The target is the pyruvate-formate lyase-activating enzyme from Archaeoglobaceae.

Target sequence: MRVISYGGCRVDVGLCNLRCPYCVHLSEETEEVDVERIARALKGCRHVYVGGAEPTVHGDLVDLLRLLKENGSEVTLKTNGLLPRRVEETLPFVDRYVFELKGDFDDVRSVALLSGLSEERARRYVESLMKSIEIARSAGKKIRIWFRAIPEYIDENRFRKMMGRIGKVDEVLVYQFLSKPEWDKPFDDAEMPSYEFVRRLGEIAREYADRVIMVGERREEL

Starting nanobody, numbered sequentially along its chain: QLQLVETGGGLVKPGGSLRLSCVVSGFTYGFVADAWVRQAPGKELEWVSSIISALGKTYYEDSVKGRFTISTDNAKNTLYLQMSSLKPEDTAVYYCARTNLSSDNDGDLHWGQGTQVTVSS

Predicted structure:
Amino acid sequence: MRVISYGGCRVDVGLCNLRCPYCVHLSEETEEVDVERIARALKGCRHVYVGGAEPTVHGDLVDLLRLLKENGSEVTLKTNGLLPRRVEETLPFVDRYVFELKGDFDDVRSVALLSGLSEERARRYVESLMKSIEIARSAGKKIRIWFRAIPEYIDENRFRKMMGRIGKVDEVLVYQFLSKPEWDKPFDDAEMPSYEFVRRLGEIAREYADRVIMVGERREEL
Amino acid sequence: QLQLVETGGGLVKPGGSLRLSCVVSGFTYGFVADAWVRQAPGKELEWVSSIISALGKTYYEDSVKGRFTISTDNAKNTLYLQMSSLKPEDTAVYYCARTNLSSDNDGDLHWGQGTQVTVSS
């Protein structure tokens, strides 16, 4: 498996099937590591997080997840949800899924810009992500929705509509978009939202989740 | 494995000063927010201050603004909280915490063990 790092009860993989302009994972150095070695390094972990770029693109993902379950760990899997069949294959070995939402689902251009896809492929991505969420929900898995708050691409009414399409989940995390000077278009002029904006989205998310987390200039739980 | 260790707590008189330190060890990549959080006896956890070193940005809870200063020494992997003009209501266990913003999906919060600050006559 091509990894950025493993240890401290987490694995961060390299490689992705998207090209999000804000991605920090694809610029990291990677190494090829056997999944058995990764699983041995994570023995004794009560909870293991599997994330980084995109775990579902790795052919040995299911083998890793199985080994982590054999260690007695609770397993969280982060995915962009573009590959619903891969999500389905992970069901026996995952306790909680984290799905990142990219833009406003009713504004395909926002999804395309935030995923690095063409608009045609972004429309299909929204369908695939919705299917991946439903696969995990129908299997009784815990679901966290992870949302990057970017004011140019979302507002309170659009966020409410999108959460209404997804329906009830266990957890929502609202991330305050933190821009960097070195990021190219489309974020060259993108502004960091106020924490007040993040909090307003968090209050909306309370209608759809038992647990709401807001992260940015501070971390709060509602 | 990521570890955070707080030091520098103690007993101080009102109007006094303390400097808390948090030594961070272990691997982190990407974008982090480091924070001080406190818990007074019988109270909920209260966010005190944050620093996002990669952006050079600092944030303060209103009741500590102007009295507390958060900073880092990246060469020593150490987070600081300089506290001055201390009040009895600042009495709490102070924790340092790290959120890995680059892993974004779990909002992972790594905690230290805490250090006691007592402000009393």

All structures and outcomes here are computed predictions, not laboratory measurements.

Problem: Would the binder variant Y29→W/I52→H be a stronger or a weaker candidate than the starting design, our baseline?

Solution: Far weaker, the prediction suggests. In the baseline, Y29 in CDR1 rests against target I4, D12, H25 and E28 and hydrogen-bonds to H25, while I52 in CDR2 meets target L178. The variant cannot be placed reliably, so neither change can be singled out.

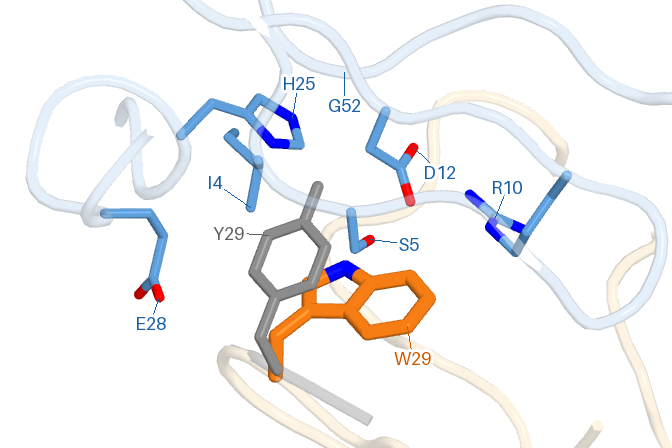
Y29→W is overlaid on the earlier pose near target I4, D12, H25 and E28, with the old side chain gray, the new one orange and the target blue. Dashes in these pictures mark polar contacts in a single prediction; only those that persist from model to model count as bonds in the text.

Problem: Does Y29→F damage the interface?

Solution: Yes, predicted binding suffers. Phenylalanine lacks tyrosine's hydroxyl and finds no lasting partner to replace the old contacts, perhaps because a wholly nonpolar ring suits this largely polar patch poorly. Binder F27 and D104 also stop packing against target S5 and W146, respectively.

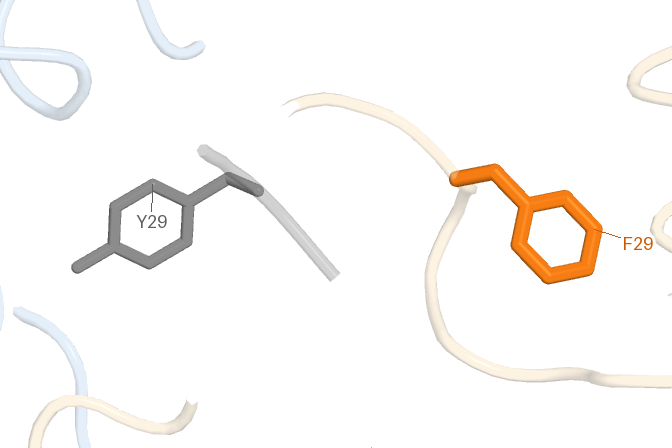
Y29→F is shown with the old binder overlaid on the new pose and no target residue close enough to draw.

Problem: Could Y29→W/G107→D boost affinity for the target?

Solution: No, binding is expected to stay level, and the baseline stands. W29 moves onto target R10. In CDR3, D107 forms salt bridges to target R96, R144 and R211 where glycine had no stable contact, but binder D106 loses its bridge to R96. Tolerance of W29 here casts suspicion on I52→H in the first trial, although D107 could be masking a cost.

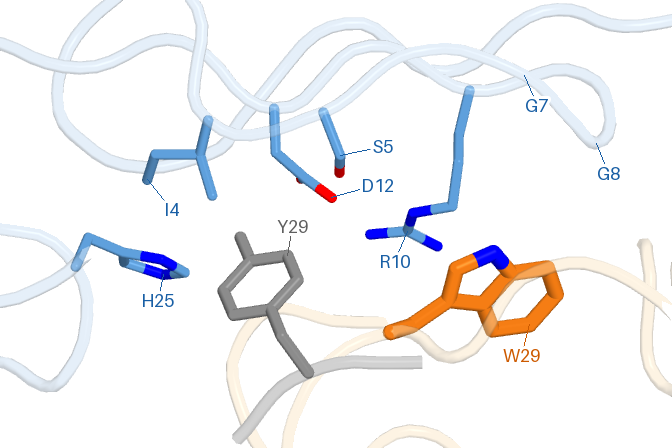
Y29→W is shown near target R10, D12 and H25.

Problem: Is binding preserved in the D106→Y variant?

Solution: Yes, essentially preserved in the prediction, and the change is not kept. This CDR3 position trades salt bridges with target R96 and R144 for packing against H47 and T76 and a hydrogen bond to R96. The new contacts may offset the lost charge pairing.

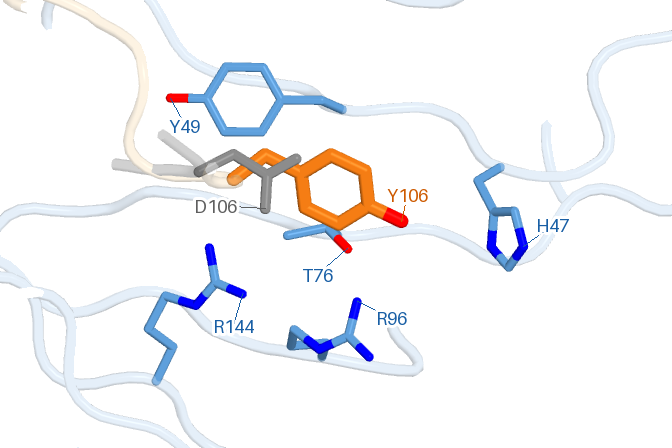
D106→Y is shown among target H47, T76, R96 and R144.

Problem: Would Y29→K/L55→I make a stronger or a weaker candidate?

Solution: Neither; it is modelled as equivalent, so the baseline stays. K29 replaces tyrosine's contacts with a salt bridge to target E28, and position 55 in CDR2 moves from target L178 to M192. Each new side chain finds a partner, which may explain the even result.

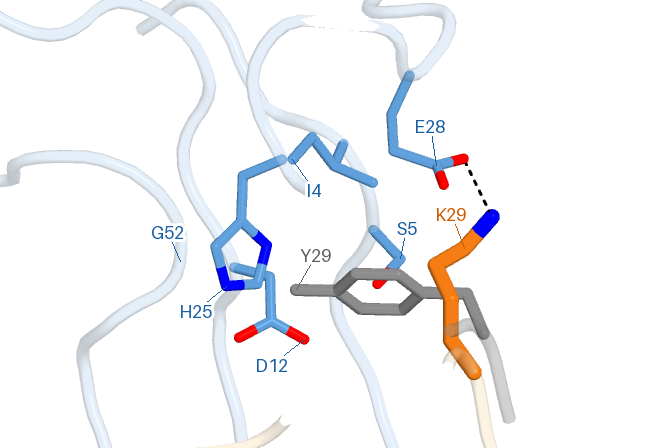
Y29→K is shown near target D12, H25 and E28.

Problem: Can you tell whether G107→F harms the interface?

Solution: It does not; computed binding holds. The ring reaches target H47, which glycine did not, and binder D104 and D108 gain packing against target V98 and R10, respectively. These additions bring no clear benefit, and the change is set aside.

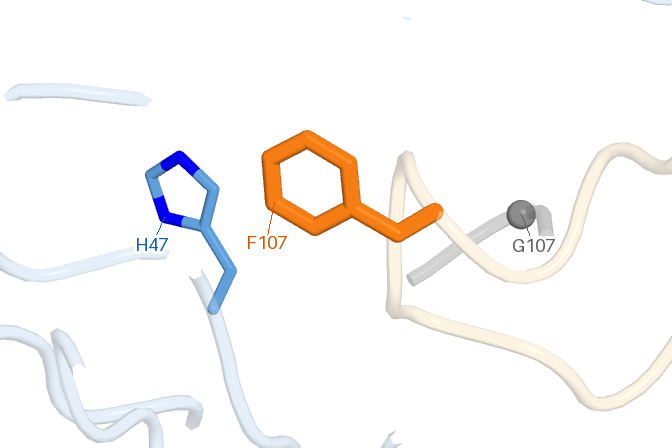
G107→F is shown beside target H47, with the old binder overlaid on the new pose.

Problem: Could D104→P strengthen binding?

Solution: Yes, it is predicted to, and the variant becomes the baseline. D104 in CDR3 lay against target W146 and made a backbone hydrogen bond to it. P104 nestles against target Y49, V98 and W146, and the backbone bond now goes to R144. A nonpolar ring probably suits this hydrophobic patch better than a carboxylate, and proline may also stiffen the loop.

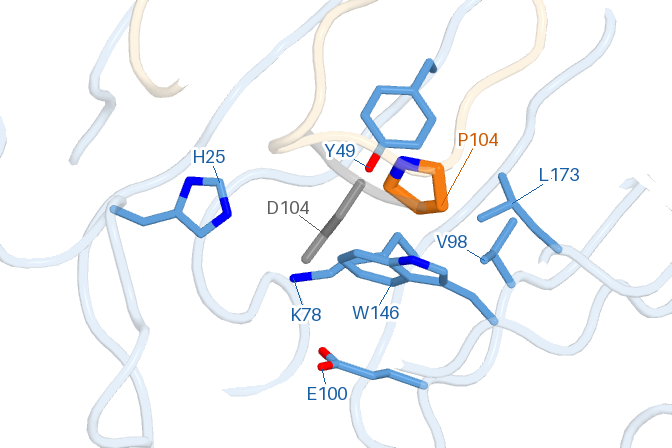
D104→P is shown among target Y49, V98 and W146.

Problem: Does the N105→W variant preserve binding?

Solution: Predicted binding is preserved and improved, so W105 joins the baseline. Asparagine at this CDR3 position touched only target Y49, whereas tryptophan spans C9, H47 and Y49. Its broad ring plausibly buries enough surface to outweigh losses elsewhere, including the hydrogen bond from binder S103 to target R10.

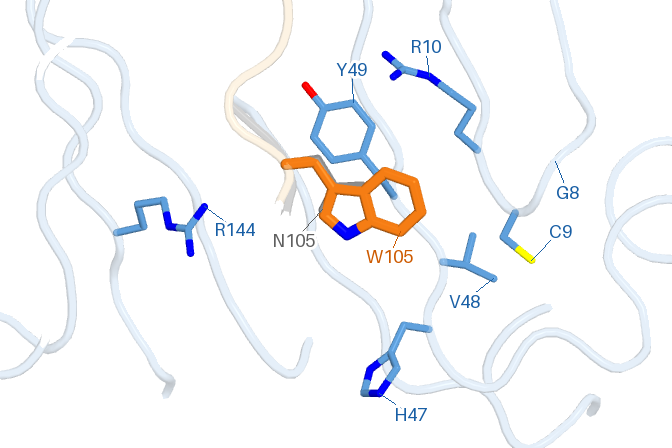
N105→W is shown near target C9, H47 and Y49.

Problem: Would G30→S/A33→L be a stronger or a weaker candidate?

Solution: Stronger, by prediction, and both CDR1 changes carry forward. Position 30 has no lasting contact before or after. A33 only grazed target G216, while the longer L33 lies against E217 and R218. Elsewhere, binder S103 regains its bond to target R10 and binder W105 adds target V48, while binder Y29 leaves target I4 and D12. Leucine's reach is a plausible cause, but the trial does not separate the two changes.

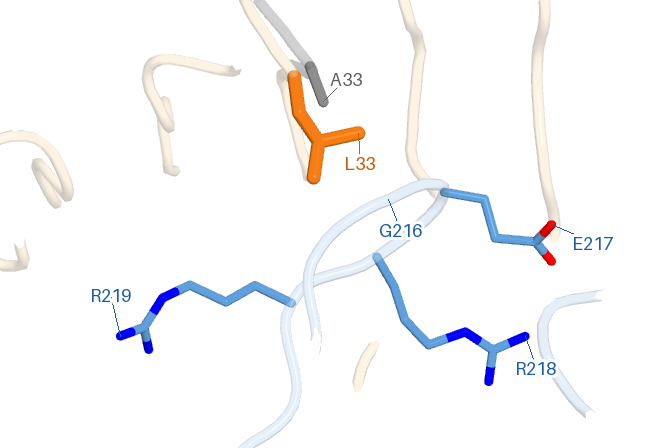
A33→L is shown beside target G216, E217 and R218.

Problem: Does Y29→K/S50→G damage the interface?

Solution: Yes, modelled binding suffers greatly. Y29, by now just brushing target R10, becomes a lysine paired with target D12. In CDR2, G50 loses serine's hydrogen bond to the backbone of target E217. That loss is the likelier cause, since K29 was tolerated earlier, though in a different background.

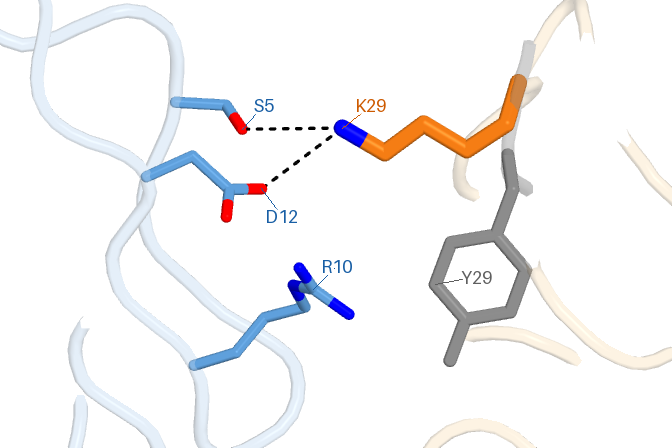
Y29→K is shown near target S5, R10 and D12.

Problem: Could L101→T raise the binder's affinity?

Solution: No, it sharply reduces predicted binding. Threonine keeps this CDR3 position's backbone hydrogen bond to target Y175 and its contact with L178, but the pose shifts. Binder L33 leaves target E217 and R218, and binder L55 leaves target L178, although binder Y29 gains contacts. The shorter, more polar side chain may seat the nanobody less well.

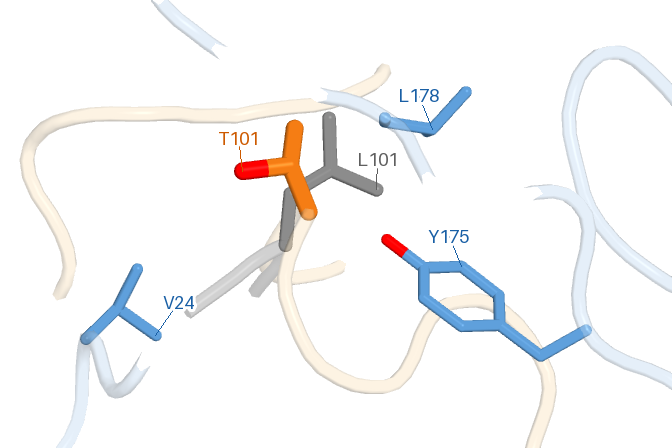
L101→T is shown near target V24, Y175 and L178, with the old binder overlaid on the new pose.

Problem: Is binding preserved with S102→L?

Solution: Yes, it is computed to be essentially unchanged, and the baseline keeps serine. S102 in CDR3 skims target V24, H25 and W146, while leucine settles against V24. Binder F31 gains target W183 as binder L55 loses target L178, so the effects may cancel.

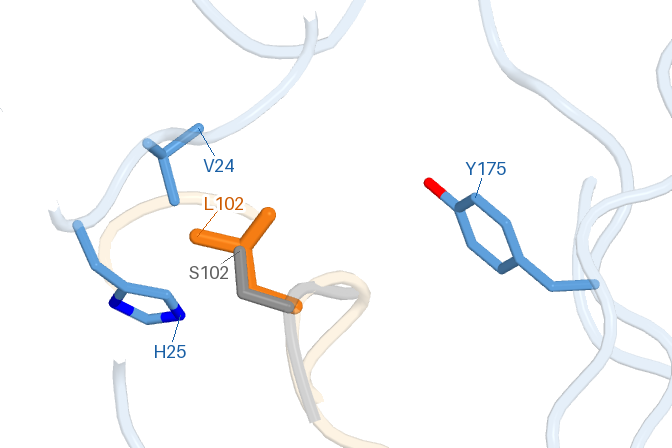
S102→L is shown near target V24, H25 and Y175.

Problem: Would S50→H make the candidate stronger or weaker?

Solution: Much weaker, it seems from the prediction. No reliable pose emerges, so the new contacts are unknown. Histidine may be too bulky for the spot where serine bonds to the backbone of target E217. Together with the glycine variant, this suggests a need for a small hydrogen-bonding side chain.

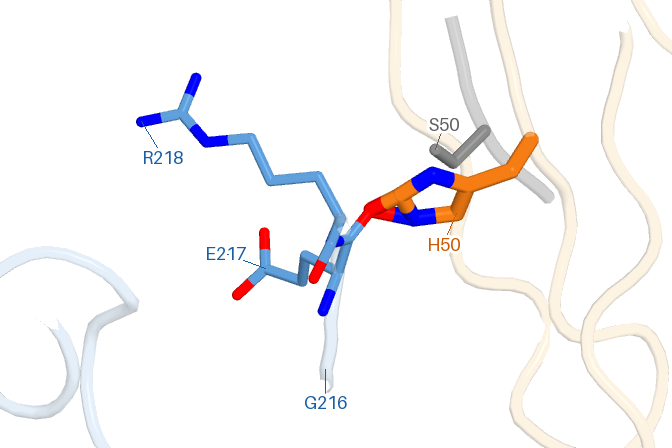
S50→H is shown beside target G216, E217 and R218.

Problem: Can you tell whether L101→Y/D108→L harms the interface?

Solution: It does; expected binding falls steeply. Y101 touches target Y175, V215 and G216 as well as L178, and hydrogen-bonds to the backbones of Q176 and V215. However, L108 in CDR3 forfeits aspartate's salt bridge to target R10, and binder W105 slips off target C9 and V48. The lost charge, the larger ring or both could be responsible.

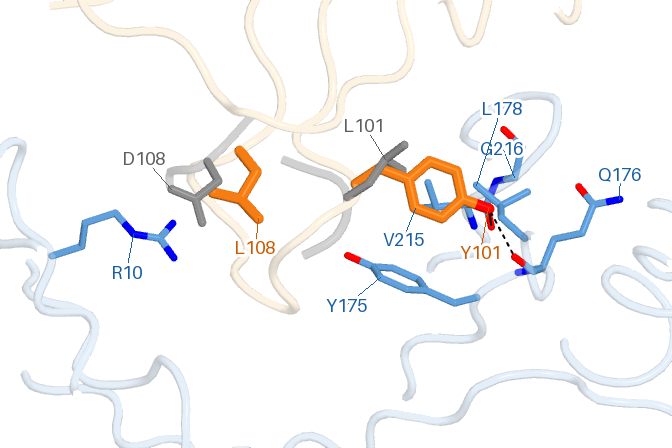
L101→Y/D108→L is shown with target R10, Y175, L178 and V215.

Problem: Could D106→G boost binding?

Solution: No, it is predicted to reduce binding severely. In this baseline D106 bridges target R144, R211 and R219. Glycine holds none of them, and binder W105 loses target C9 and V48. Since tyrosine was tolerated earlier, the position may need a side chain that engages the target, not strictly a charge. Glycine may also loosen the loop.

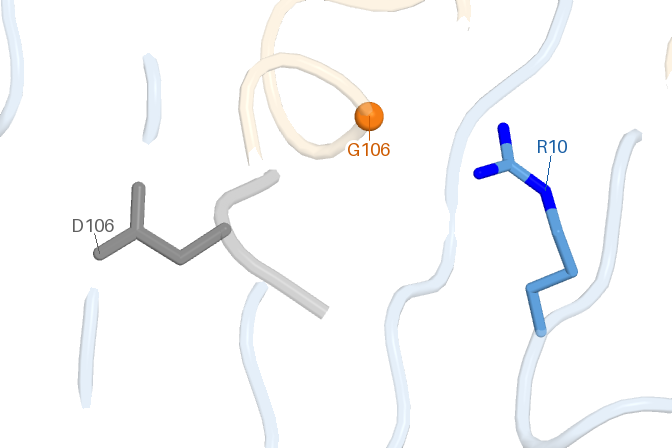
D106→G is shown with target R10, the old binder overlaid on the new pose.

Problem: Is binding preserved in the F27→N variant?

Solution: Yes, predicted binding is about the same, and the change is not adopted. F27 in CDR1 touched target S5 at the start but has no stable partner in this baseline. Asparagine has none either, which probably explains the indifference.

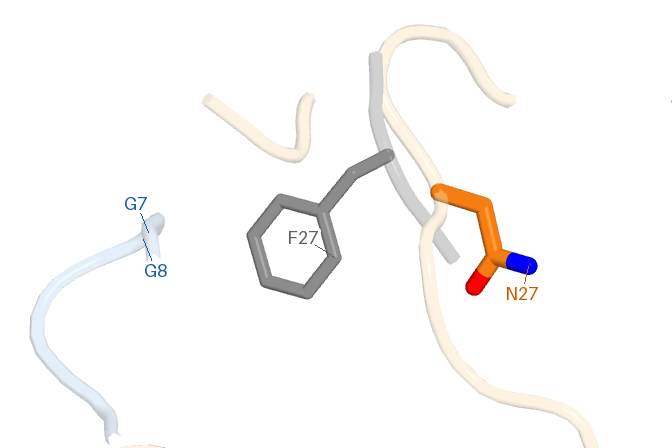
F27→N is shown near target G7 and G8.

The best design overall carries G30→S/A33→L/D104→P/N105→W. It is predicted to bind far better than the start, with a confidently modelled interface.

Final sequence: QLQLVETGGGLVKPGGSLRLSCVVSGFTYSFVLDAWVRQAPGKELEWVSSIISALGKTYYEDSVKGRFTISTDNAKNTLYLQMSSLKPEDTAVYYCARTNLSSPWDGDLHWGQGTQVTVSS

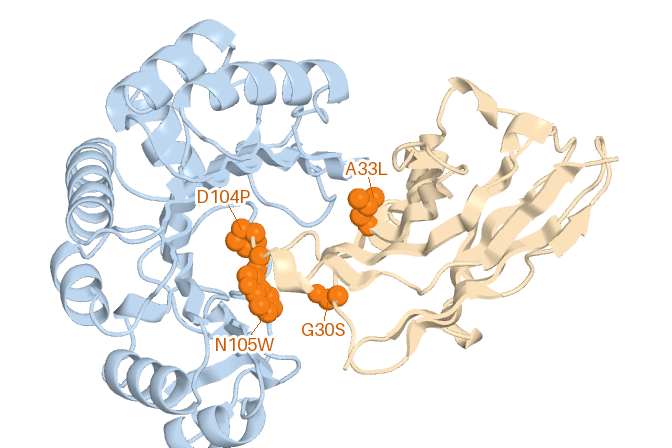
The final complex is shown with the target pale blue, the binder pale orange and the side chains that differ from the start as orange spheres.

The predictions favor a binder whose CDR3 combines nonpolar packing with acidic side chains. Proline at 104 fits against target Y49, V98 and W146, and tryptophan at 105 covers target C9, H47, V48, Y49 and T76. Leucine is favored at 101, against target L178. Binder D106 pairs with target R144, R211 and R219, while binder D108 and S103 engage target R10.

Outside CDR3, they favor a small serine at 50, bonded to the backbone of target E217, and probably leucine at 33, tested only alongside S30. Binder F31, I52 and L55 add hydrophobic contact around target L178.

They disfavor histidine at binder position 50, threonine at 101, glycine at 106 and, in the starting design, phenylalanine at 29. S50→G, I52→H, L101→Y and D108→L are suspect, though each appears only in a pair. Positions 27, 102 and 107 tolerate the changes tried without a clear gain, so extra contacts alone do not ensure better predicted binding.